# Fitting a nanobody to a Rhodovulum DUF2004 protein

A tryptophan sits on a strand of the DUF2004 domain-containing protein from Rhodovulum, its broad ring surrounded by aspartates. Nearby lie a small hydrophobic patch on a helix and a loop carrying glutamate, glutamine and glycine. This is the surface our nanobody is modelled against.

Target sequence: METTAFGTIRLEDGQAMLPVGPGLLRPAGLDLLATVGDRAAMTAAAAFLDALPRHLETVRGHLLDGLDTEPARYAGLFPELACKSAVSADALWNSLALQSVWTDDTGTVTLDFAVDGAEQGPTLSAAFALDGTLKGLAVRP

Starting nanobody: QLQLVESGGGLVQAGGSMRLSCAASRNIDIPSMGWHRQAPGKQRELVAKIRQEYTYYADSVKGRFTISRDNTKNTVYLQMNSLKVEDTAVYYCAAVVRPDFPPYWGQGTQVTVSS

Here is the predicted structure of the unmutated complex.
Amino acid sequence: METTAFGTIRLEDGQAMLPVGPGLLRPAGLDLLATVGDRAAMTAAAAFLDALPRHLETVRGHLLDGLDTEPARYAGLFPELACKSAVSADALWNSLALQSVWTDDTGTVTLDFAVDGAEQGPTLSAAFALDGTLKGLAVRP
Amino acid sequence: QLQLVESGGGLVQAGGSMRLSCAASRNIDIPSMGWHRQAPGKQRELVAKIRQEYTYYADSVKGRFTISRDNTKNTVYLQMNSLKVEDTAVYYCAAVVRPDFPPYWGQGTQVTVSS
């Protein structure tokens, strides 16, 4: 698969490790198994990856708004919220690392984030359409 | 360390059914679990995979095999229906806990389909 941001990505069983690159400060898992038989979906997935910094900014904006309006929704992800810590919303966002980008057979691209340095724990999942439209955020405990 | 324990293999006649189970040794949420198989003289191949709500099947098993997971997400099942002699293989459970680490593998369970 050819990308501008990450170069040529070699997939095995639809999977690879994304190297450090635009919007990505450490390697992340890539799982395109659902799309590898669909040339148009593979082209759209490559374009999605080339726009990764914009997609991450979209996730950040929605998370910061949700932390302001619905902080209890994110307490499972950020225990600081339960203790009324003085930690800023930007510090909470900066504590997340993108772990994986994966597709399903419905045209959804999911970005999974976890708290950096955590051995186990909850994740934030951001679901996008292949065209880059955010469908929603979910906390998975 | 995480250990995967497969069960449910054995001998079955062609056209029959069999259910494989794979239980993880720790009660943790595992993002991705699946089944691979290796027939004699062949490379190991992905058979089925489950990630959140998404399921994947190899073309050779679509419509015959069903992957599912229990509510704790640490046990995965493979329901195999309409079995063919070509399905004879050692079946391996696989789990991906962290994408930057190699998958965990079970020891494998033999499935033999007789004509």
């Amino acid at each position: 698969m050819e990308t501008t941001a990450f170069g040529t990505i070699r997939l095995e069983d639809g999977q690879a490790m994304l190297p450090v690159g635009p919007g990505l400060l450490r390697p992340a898992g890539l799982d395109l198994l659902a799309t590898v038989g669909d040339r148009a979906a593979m082209t759209a997935a490559a374009a999605f990856l080339d726009a990764l910094p914009r997609h991450l900014e979209t996730v950040r904006g929605h998370l910061l708004d949700g932390l302001d309006t619905e902080p209890a929704r994110y307490a499972g992800l950020f225990p600081e919220l339960a203790c009324k810590s003085a930690v800023s919303a930007d510090a909470l966002w900066n504590s997340l690392a993108l772990q994986s980008v994966w597709t399903d057979d419905t045209g959804t691209v999911t970005l999974d984030f976890a708290v950096d340095g955590a051995e186990q724990g909850p994740t934030l999942s951001a679901a996008f359409a292949l065209d880059g439209t955010l469908k929603g955020l979910a906390v998975r405990p | 360390q995480l250990q995967l324990v497969e069960s449910g293999g054995g001998l079955v006649q062609a056209g029959g059914s069999m259910r494989l189970s794979c239980a993880a040794s720790r009660n943790i949420d595992i993002p991705s679990m699946g089944w691979h198989r290796q027939a004699p003289g062949k490379q190991r191949e992905l058979v089925a995979k489950i990630r959140q709500e998404y399921t994947y099947y190899a073309d050779s098993v679509k419509g015959r095999f069903t992957i599912s997971r229990d509510n704790t997400k640490n046990t995965v099942y493979l329901q195999m229906n309409s079995l063919k002699v070509e399905d004879t293989a050692v079946y391996y459970c696989a789990a991906v806990v962290r994408p930057d680490f190699p998958p965990y593998w079970g020891q494998g369970t033999q499935v033999t389909v007789s004509s």

Each step edits the best design so far, called the reference, and is compared with it. All structures and effects on binding are computed, not measured, and reflect how a structure predictor judges the interface.

## CDR2 and the surface around the target's W102

Step 1 makes the edit R51F in the nanobody's second binding loop, CDR2. The starting arginine forms salt bridges with the target's D31 and D112, hydrogen bonds to S100 and rests against W102. The edit is predicted to weaken binding greatly, and the nanobody can no longer be placed with confidence. Phenylalanine could in principle stack on tryptophan, but its lack of charge and hydrogen bond donors probably matters more here.

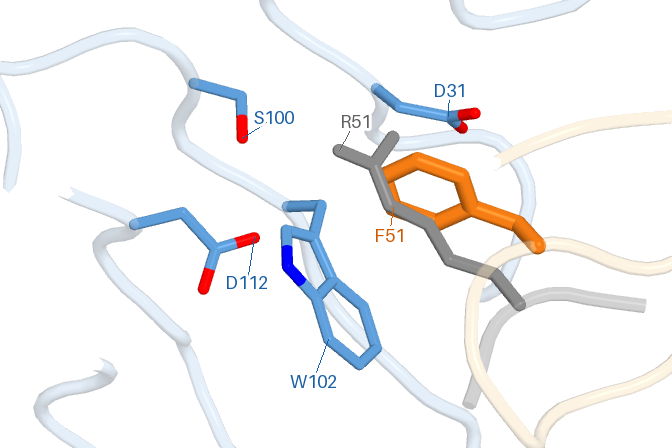
R51F beside the target's D31, S100, W102 and D112, with the old side chain in gray, the new one in orange and target residues in blue. In every panel, a dashed line is a polar contact in that particular model; some don't hold up in repeat predictions, and the text doesn't count them.

Step 2 tries R51Y, offering the same target aspartates, serine and tryptophan a ring with a hydroxyl. The modelled interface deteriorates sharply, leaving no reliable pose. A neutral hydroxyl is apparently a poor substitute for a positive group between two carboxylates.

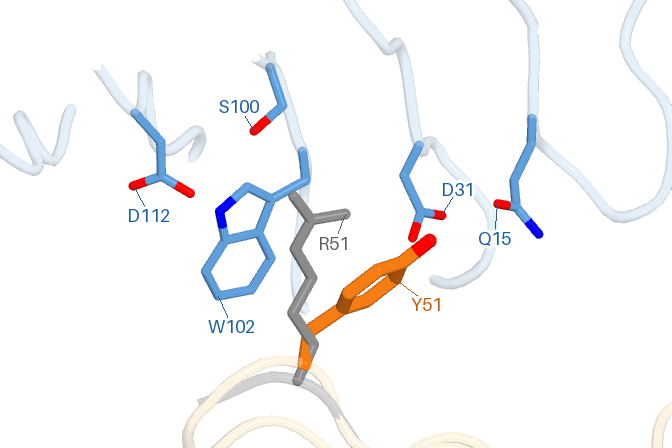
R51Y, overlaid on the reference pose, near the target's D31, S100, W102 and D112.

Step 3, R51F/Y54F, changes that arginine along with a CDR2 tyrosine that lies against the target's A34, D104 and D105. The pair is computed to be highly unfavorable, and its placement is uncertain. Since R51F does similar damage alone, this says little about Y54F.

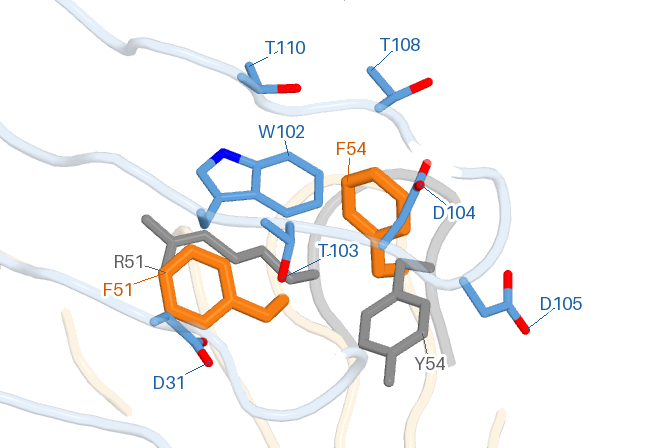
R51F/Y54F, overlaid on the reference pose, with target residues including D31, W102, D104 and D105.

In step 4, K49Y/Y54R replaces the same tyrosine and a CDR2 lysine that forms a salt bridge with the target's D31. Predicted binding weakens greatly, and no convincing complex emerges. Losing the lysine's charge is a plausible cause, though the two edits cannot be separated.

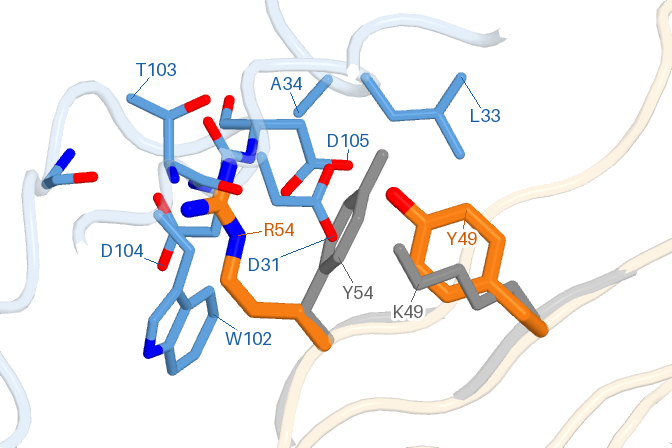
K49Y/Y54R, overlaid on the reference pose, near the target's D31, L33, A34, D104 and D105.

Step 5 is Y56M, at a CDR2 tyrosine that leans on L33 in the target's helix. The modelled interface deteriorates badly, with no dependable pose to inspect. Methionine is hydrophobic but flexible, so the leucine may be better served by a broad, rigid ring.

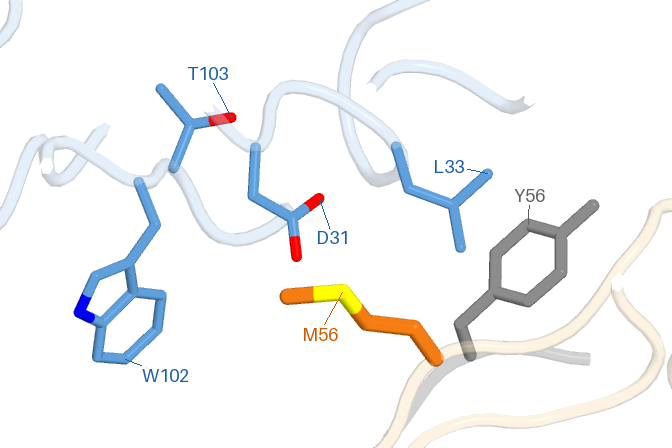
Y56M with the target's D31, L33, W102 and T103.

Step 6, R51H, returns to the arginine linking the target's D31 and D112. It is computed to be strongly unfavorable, and the binding mode is unresolved. Histidine is shorter and mostly uncharged at neutral pH, so it likely lacks both the reach and the attraction. The starting design remains the reference.

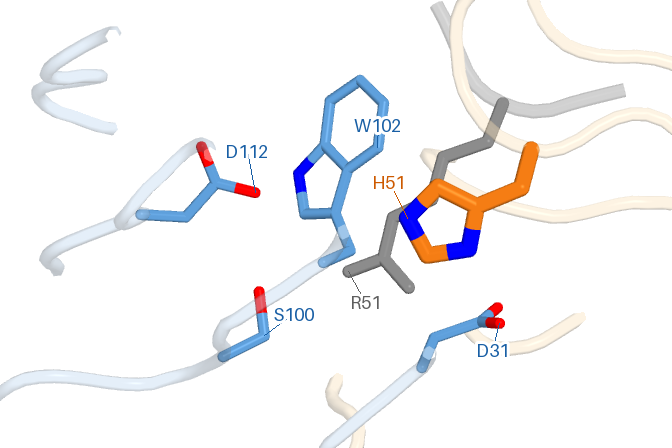
R51H among the target's D31, S100, W102 and D112.

## The flanks of the site

Step 7 combines Y54F/P103R. The nanobody's Y54 touches the target's A34, D104 and D105, while its P103, in CDR3, has no consistent partner. Together the edits are predicted to strengthen binding greatly, and this design becomes the reference.

F54 keeps the tyrosine's neighbors, suggesting that the hydroxyl is dispensable, and R103 hydrogen bonds to the target's Q15. The whole nanobody also shifts: its framework L46 meets target D13, its K49 meets target L33, and its R98 hydrogen bonds to the backbone of target G121. Either edit, or both, could account for the gain.

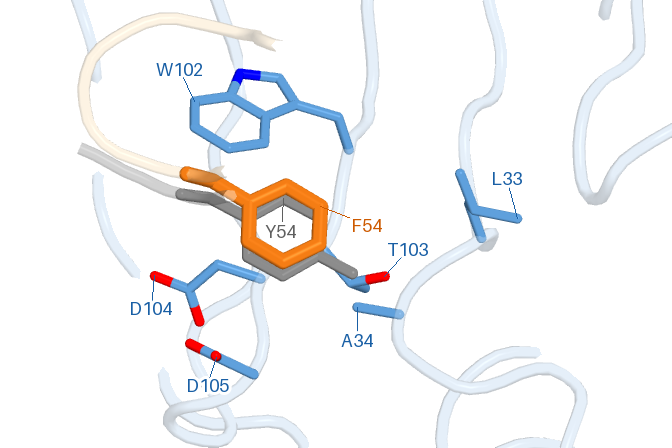
Y54F beside the target's L33, A34, W102, T103, D104 and D105.

Step 8 makes P31A in CDR1, at a proline with no lasting contact with the target. The modelled interface deteriorates sharply. Alanine finds no steady partner either, but the pose moves, taking the nanobody's L46 off target D13 and L33 and bringing its P99 against target G29. Proline restricts the backbone, so it may help indirectly by holding CDR1 in shape.

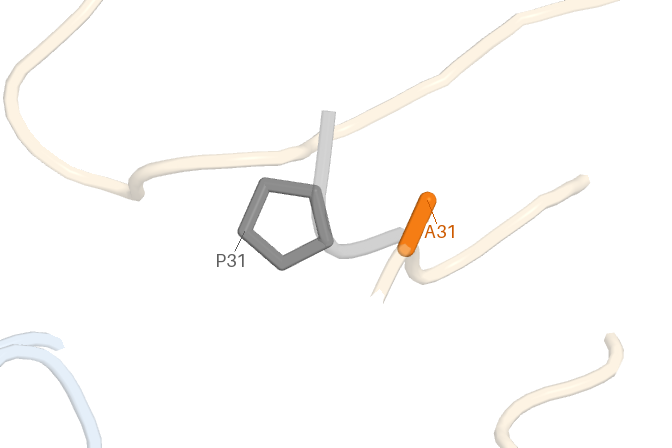
P31A in the nanobody, with no target residue close enough to be drawn.

## The target's E119 loop and the CDR2 patch

Step 9 is D29N/Y56S. The nanobody's D29, in CDR1, makes a backbone-to-backbone hydrogen bond with the target's E119, touches Q120 and hydrogen bonds to the backbone of G121. Its Y56 covers target L33. The pair is computed to be very unfavorable and yields no trustworthy pose. Asparagine may accept hydrogen bonds less well, and serine may leave the leucine exposed, but neither effect is isolated.

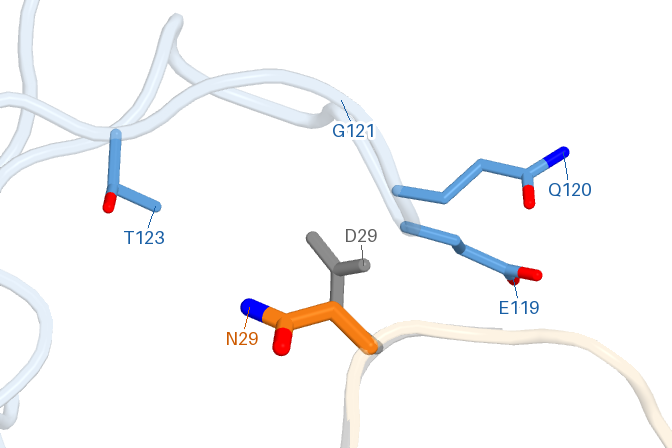
D29N, overlaid on the reference pose, beside the target's E119, Q120, G121 and T123.

Step 10 tries R51I. In the current reference, this arginine pairs with the target's D112, hydrogen bonds to S100 and lies against W102. The edit is predicted to weaken binding severely, and the nanobody finds no clear position. As with the rings, hydrophobic bulk seems unable to replace the charged tip.

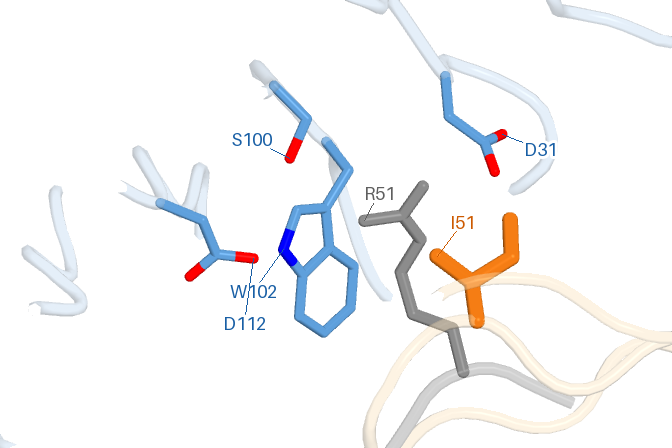
R51I, overlaid on the reference pose, with the target's D31, S100, W102 and D112.

Step 11, R51H/R98S, replaces that arginine and another in CDR3. The nanobody's R98 lies along the target's Q99, E119 and Q120 and hydrogen bonds to the backbone of A118 and G121. The modelled interface deteriorates greatly, and new contacts cannot be assigned. R51H was already very damaging alone, so the share due to R98S is unclear.

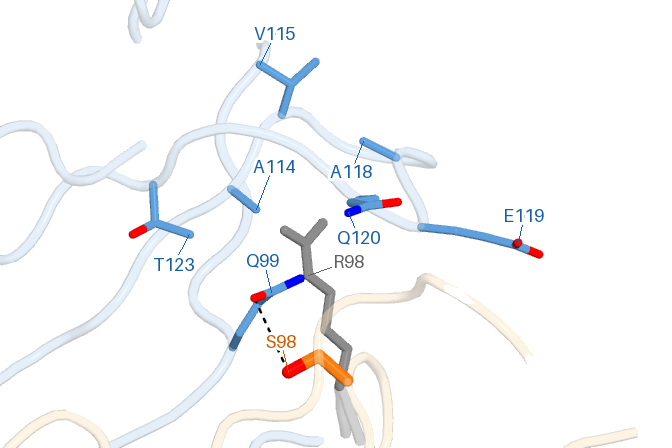
R98S near target residues including Q99, A114, A118, E119 and Q120.

With F54N, step 12 puts a small amide in place of the ring touching the target's A34, D104 and D105. The computed effect is strongly unfavorable, with no well-defined complex. Asparagine probably offers too little surface to cover this patch. The design from step 7 is still the reference.

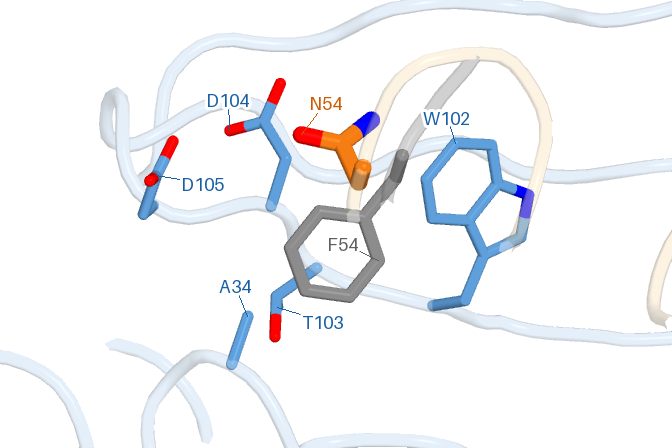
F54N beside the target's A34, W102, T103, D104 and D105.

## CDR3 against the target's strands

Step 13 makes P99R, at a CDR3 proline whose only steady partner is the target's Q99. The modelled interface improves greatly, and the edit is carried into a new reference.

R99 keeps that contact, forms a salt bridge with target D116 and hydrogen bonds to the backbone of target P27 and L98. Its own backbone also bonds to that of target G29. The likely advantage is twofold: arginine brings a long, charged hydrogen bond donor, and removing proline restores a backbone NH. Next door, the nanobody's R98 gains a bond to the backbone of target Q120, and its D100 settles against target G29.

These gains appear to outweigh some costs. R99 lies against the target's positive R26, D100 approaches the target's negative D31, and the nanobody's R51 loses its salt bridge to target D112.

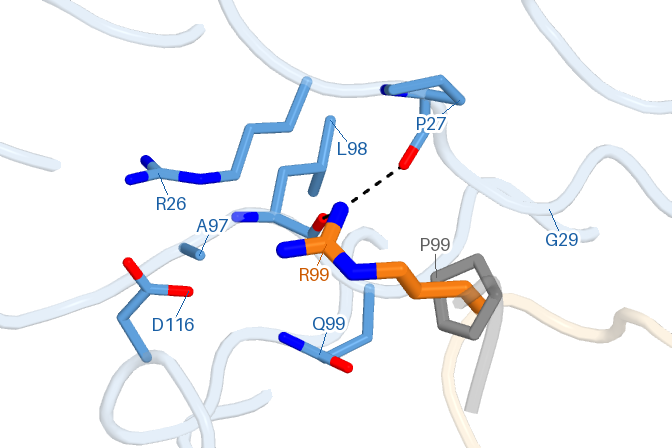
P99R among the target's R26, P27, G29, L98, Q99 and D116.

## The target's helix and acidic loops

Step 14, F54R, places a positive charge where the ring meets the target's A34, D104 and D105. This is predicted to weaken binding. R54 does form a salt bridge with target D104 and touches W102, but it gives up A34 and D105. A flat ring spanning the patch seems to be worth more than the added charge pair.

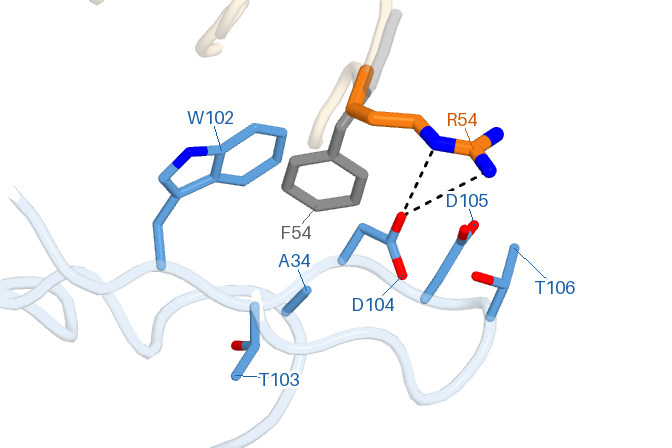
F54R with target residues including A34, W102, D104 and D105.

Step 15 is R26E/Y56N. The nanobody's own R26, in CDR1, forms a salt bridge with target E119, and its Y56 rests on target L33. The combination is computed to be unfavorable. E26 has no stable partner, while N56 still reaches the leucine. The nanobody's I28 and L46 lose touch with target E119 and D13 respectively, and its F54 trades target A34 for W102. Reversing a charge beside an acidic loop is a likely cost, though the smaller side chain at 56 may contribute.

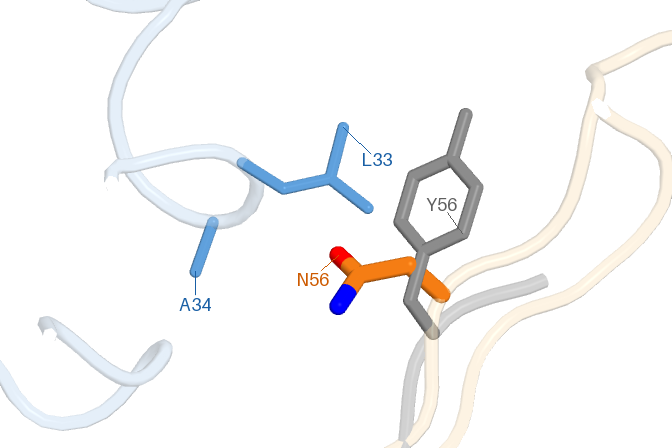
Y56N beside the target's L33 and A34.

In step 16, R98G removes a CDR3 side chain that touches the target's Q99, A114, E119 and Q120, at a residue that also hydrogen bonds to the backbone of A118, Q120 and G121. The modelled interface deteriorates sharply. Glycine only grazes target Q99, and the neighboring R99 loses its bonds to target P27, G29 and L98. R98 therefore seems both to grip the target's loop and to steady CDR3, which a flexible glycine may loosen further.

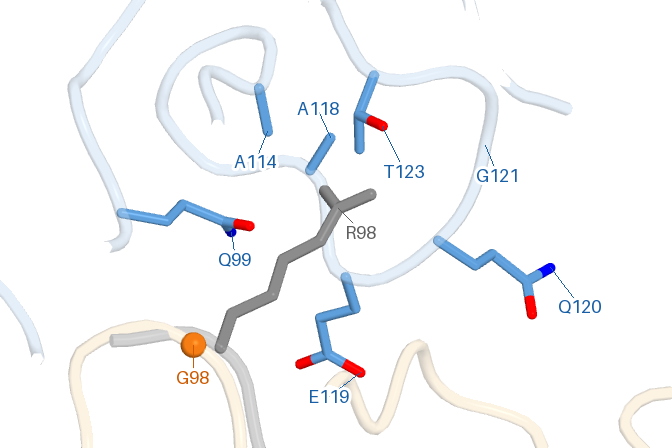
R98G near the target's Q99, A114, A118, E119, Q120 and G121.

## The whole interface

The best design is the reference from step 13, carrying Y54F/P99R/P103R. It is predicted to bind much more strongly than the start, and its interface is modelled with confidence.

Final nanobody: QLQLVESGGGLVQAGGSMRLSCAASRNIDIPSMGWHRQAPGKQRELVAKIRQEFTYYADSVKGRFTISRDNTKNTVYLQMNSLKVEDTAVYYCAAVVRRDFPRYWGQGTQVTVSS

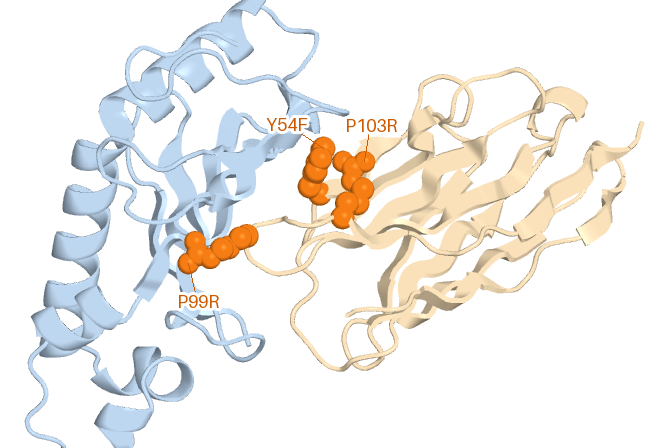
The final complex, with the target in pale blue, the nanobody in pale orange and the side chains changed by Y54F/P99R/P103R as orange spheres.

The predictions favor a binder that meets this acidic surface with long, positive side chains that both pack and hydrogen bond. In CDR2, that means R51 against the target's D31, S100 and W102, supported by K49. In CDR3, it means R98 along the backbone of the target's E119 loop and R99 reaching target D116 and the nearby backbone. R103, which bonds to target Q15, has support only in combination with Y54F.

By the target's helix, the predictions favor aromatic rings at binder positions 54 and 56, over target A34 and L33. In CDR1, they favor keeping P31, probably for loop shape, and less certainly R26 and D29, which engage target E119. The binder's Q52 and E53 meet target R140 but remain untested.

The edits to avoid, by the same predictions, are aromatic or aliphatic replacements for the binder's R51, stripping the side chain from R98, and giving up the rings at 54 and 56. Positive charge also needs the right setting: arginine is favored at 99, where it gains a network of backbone bonds, but at 54 it fares worse than phenylalanine despite making a salt bridge.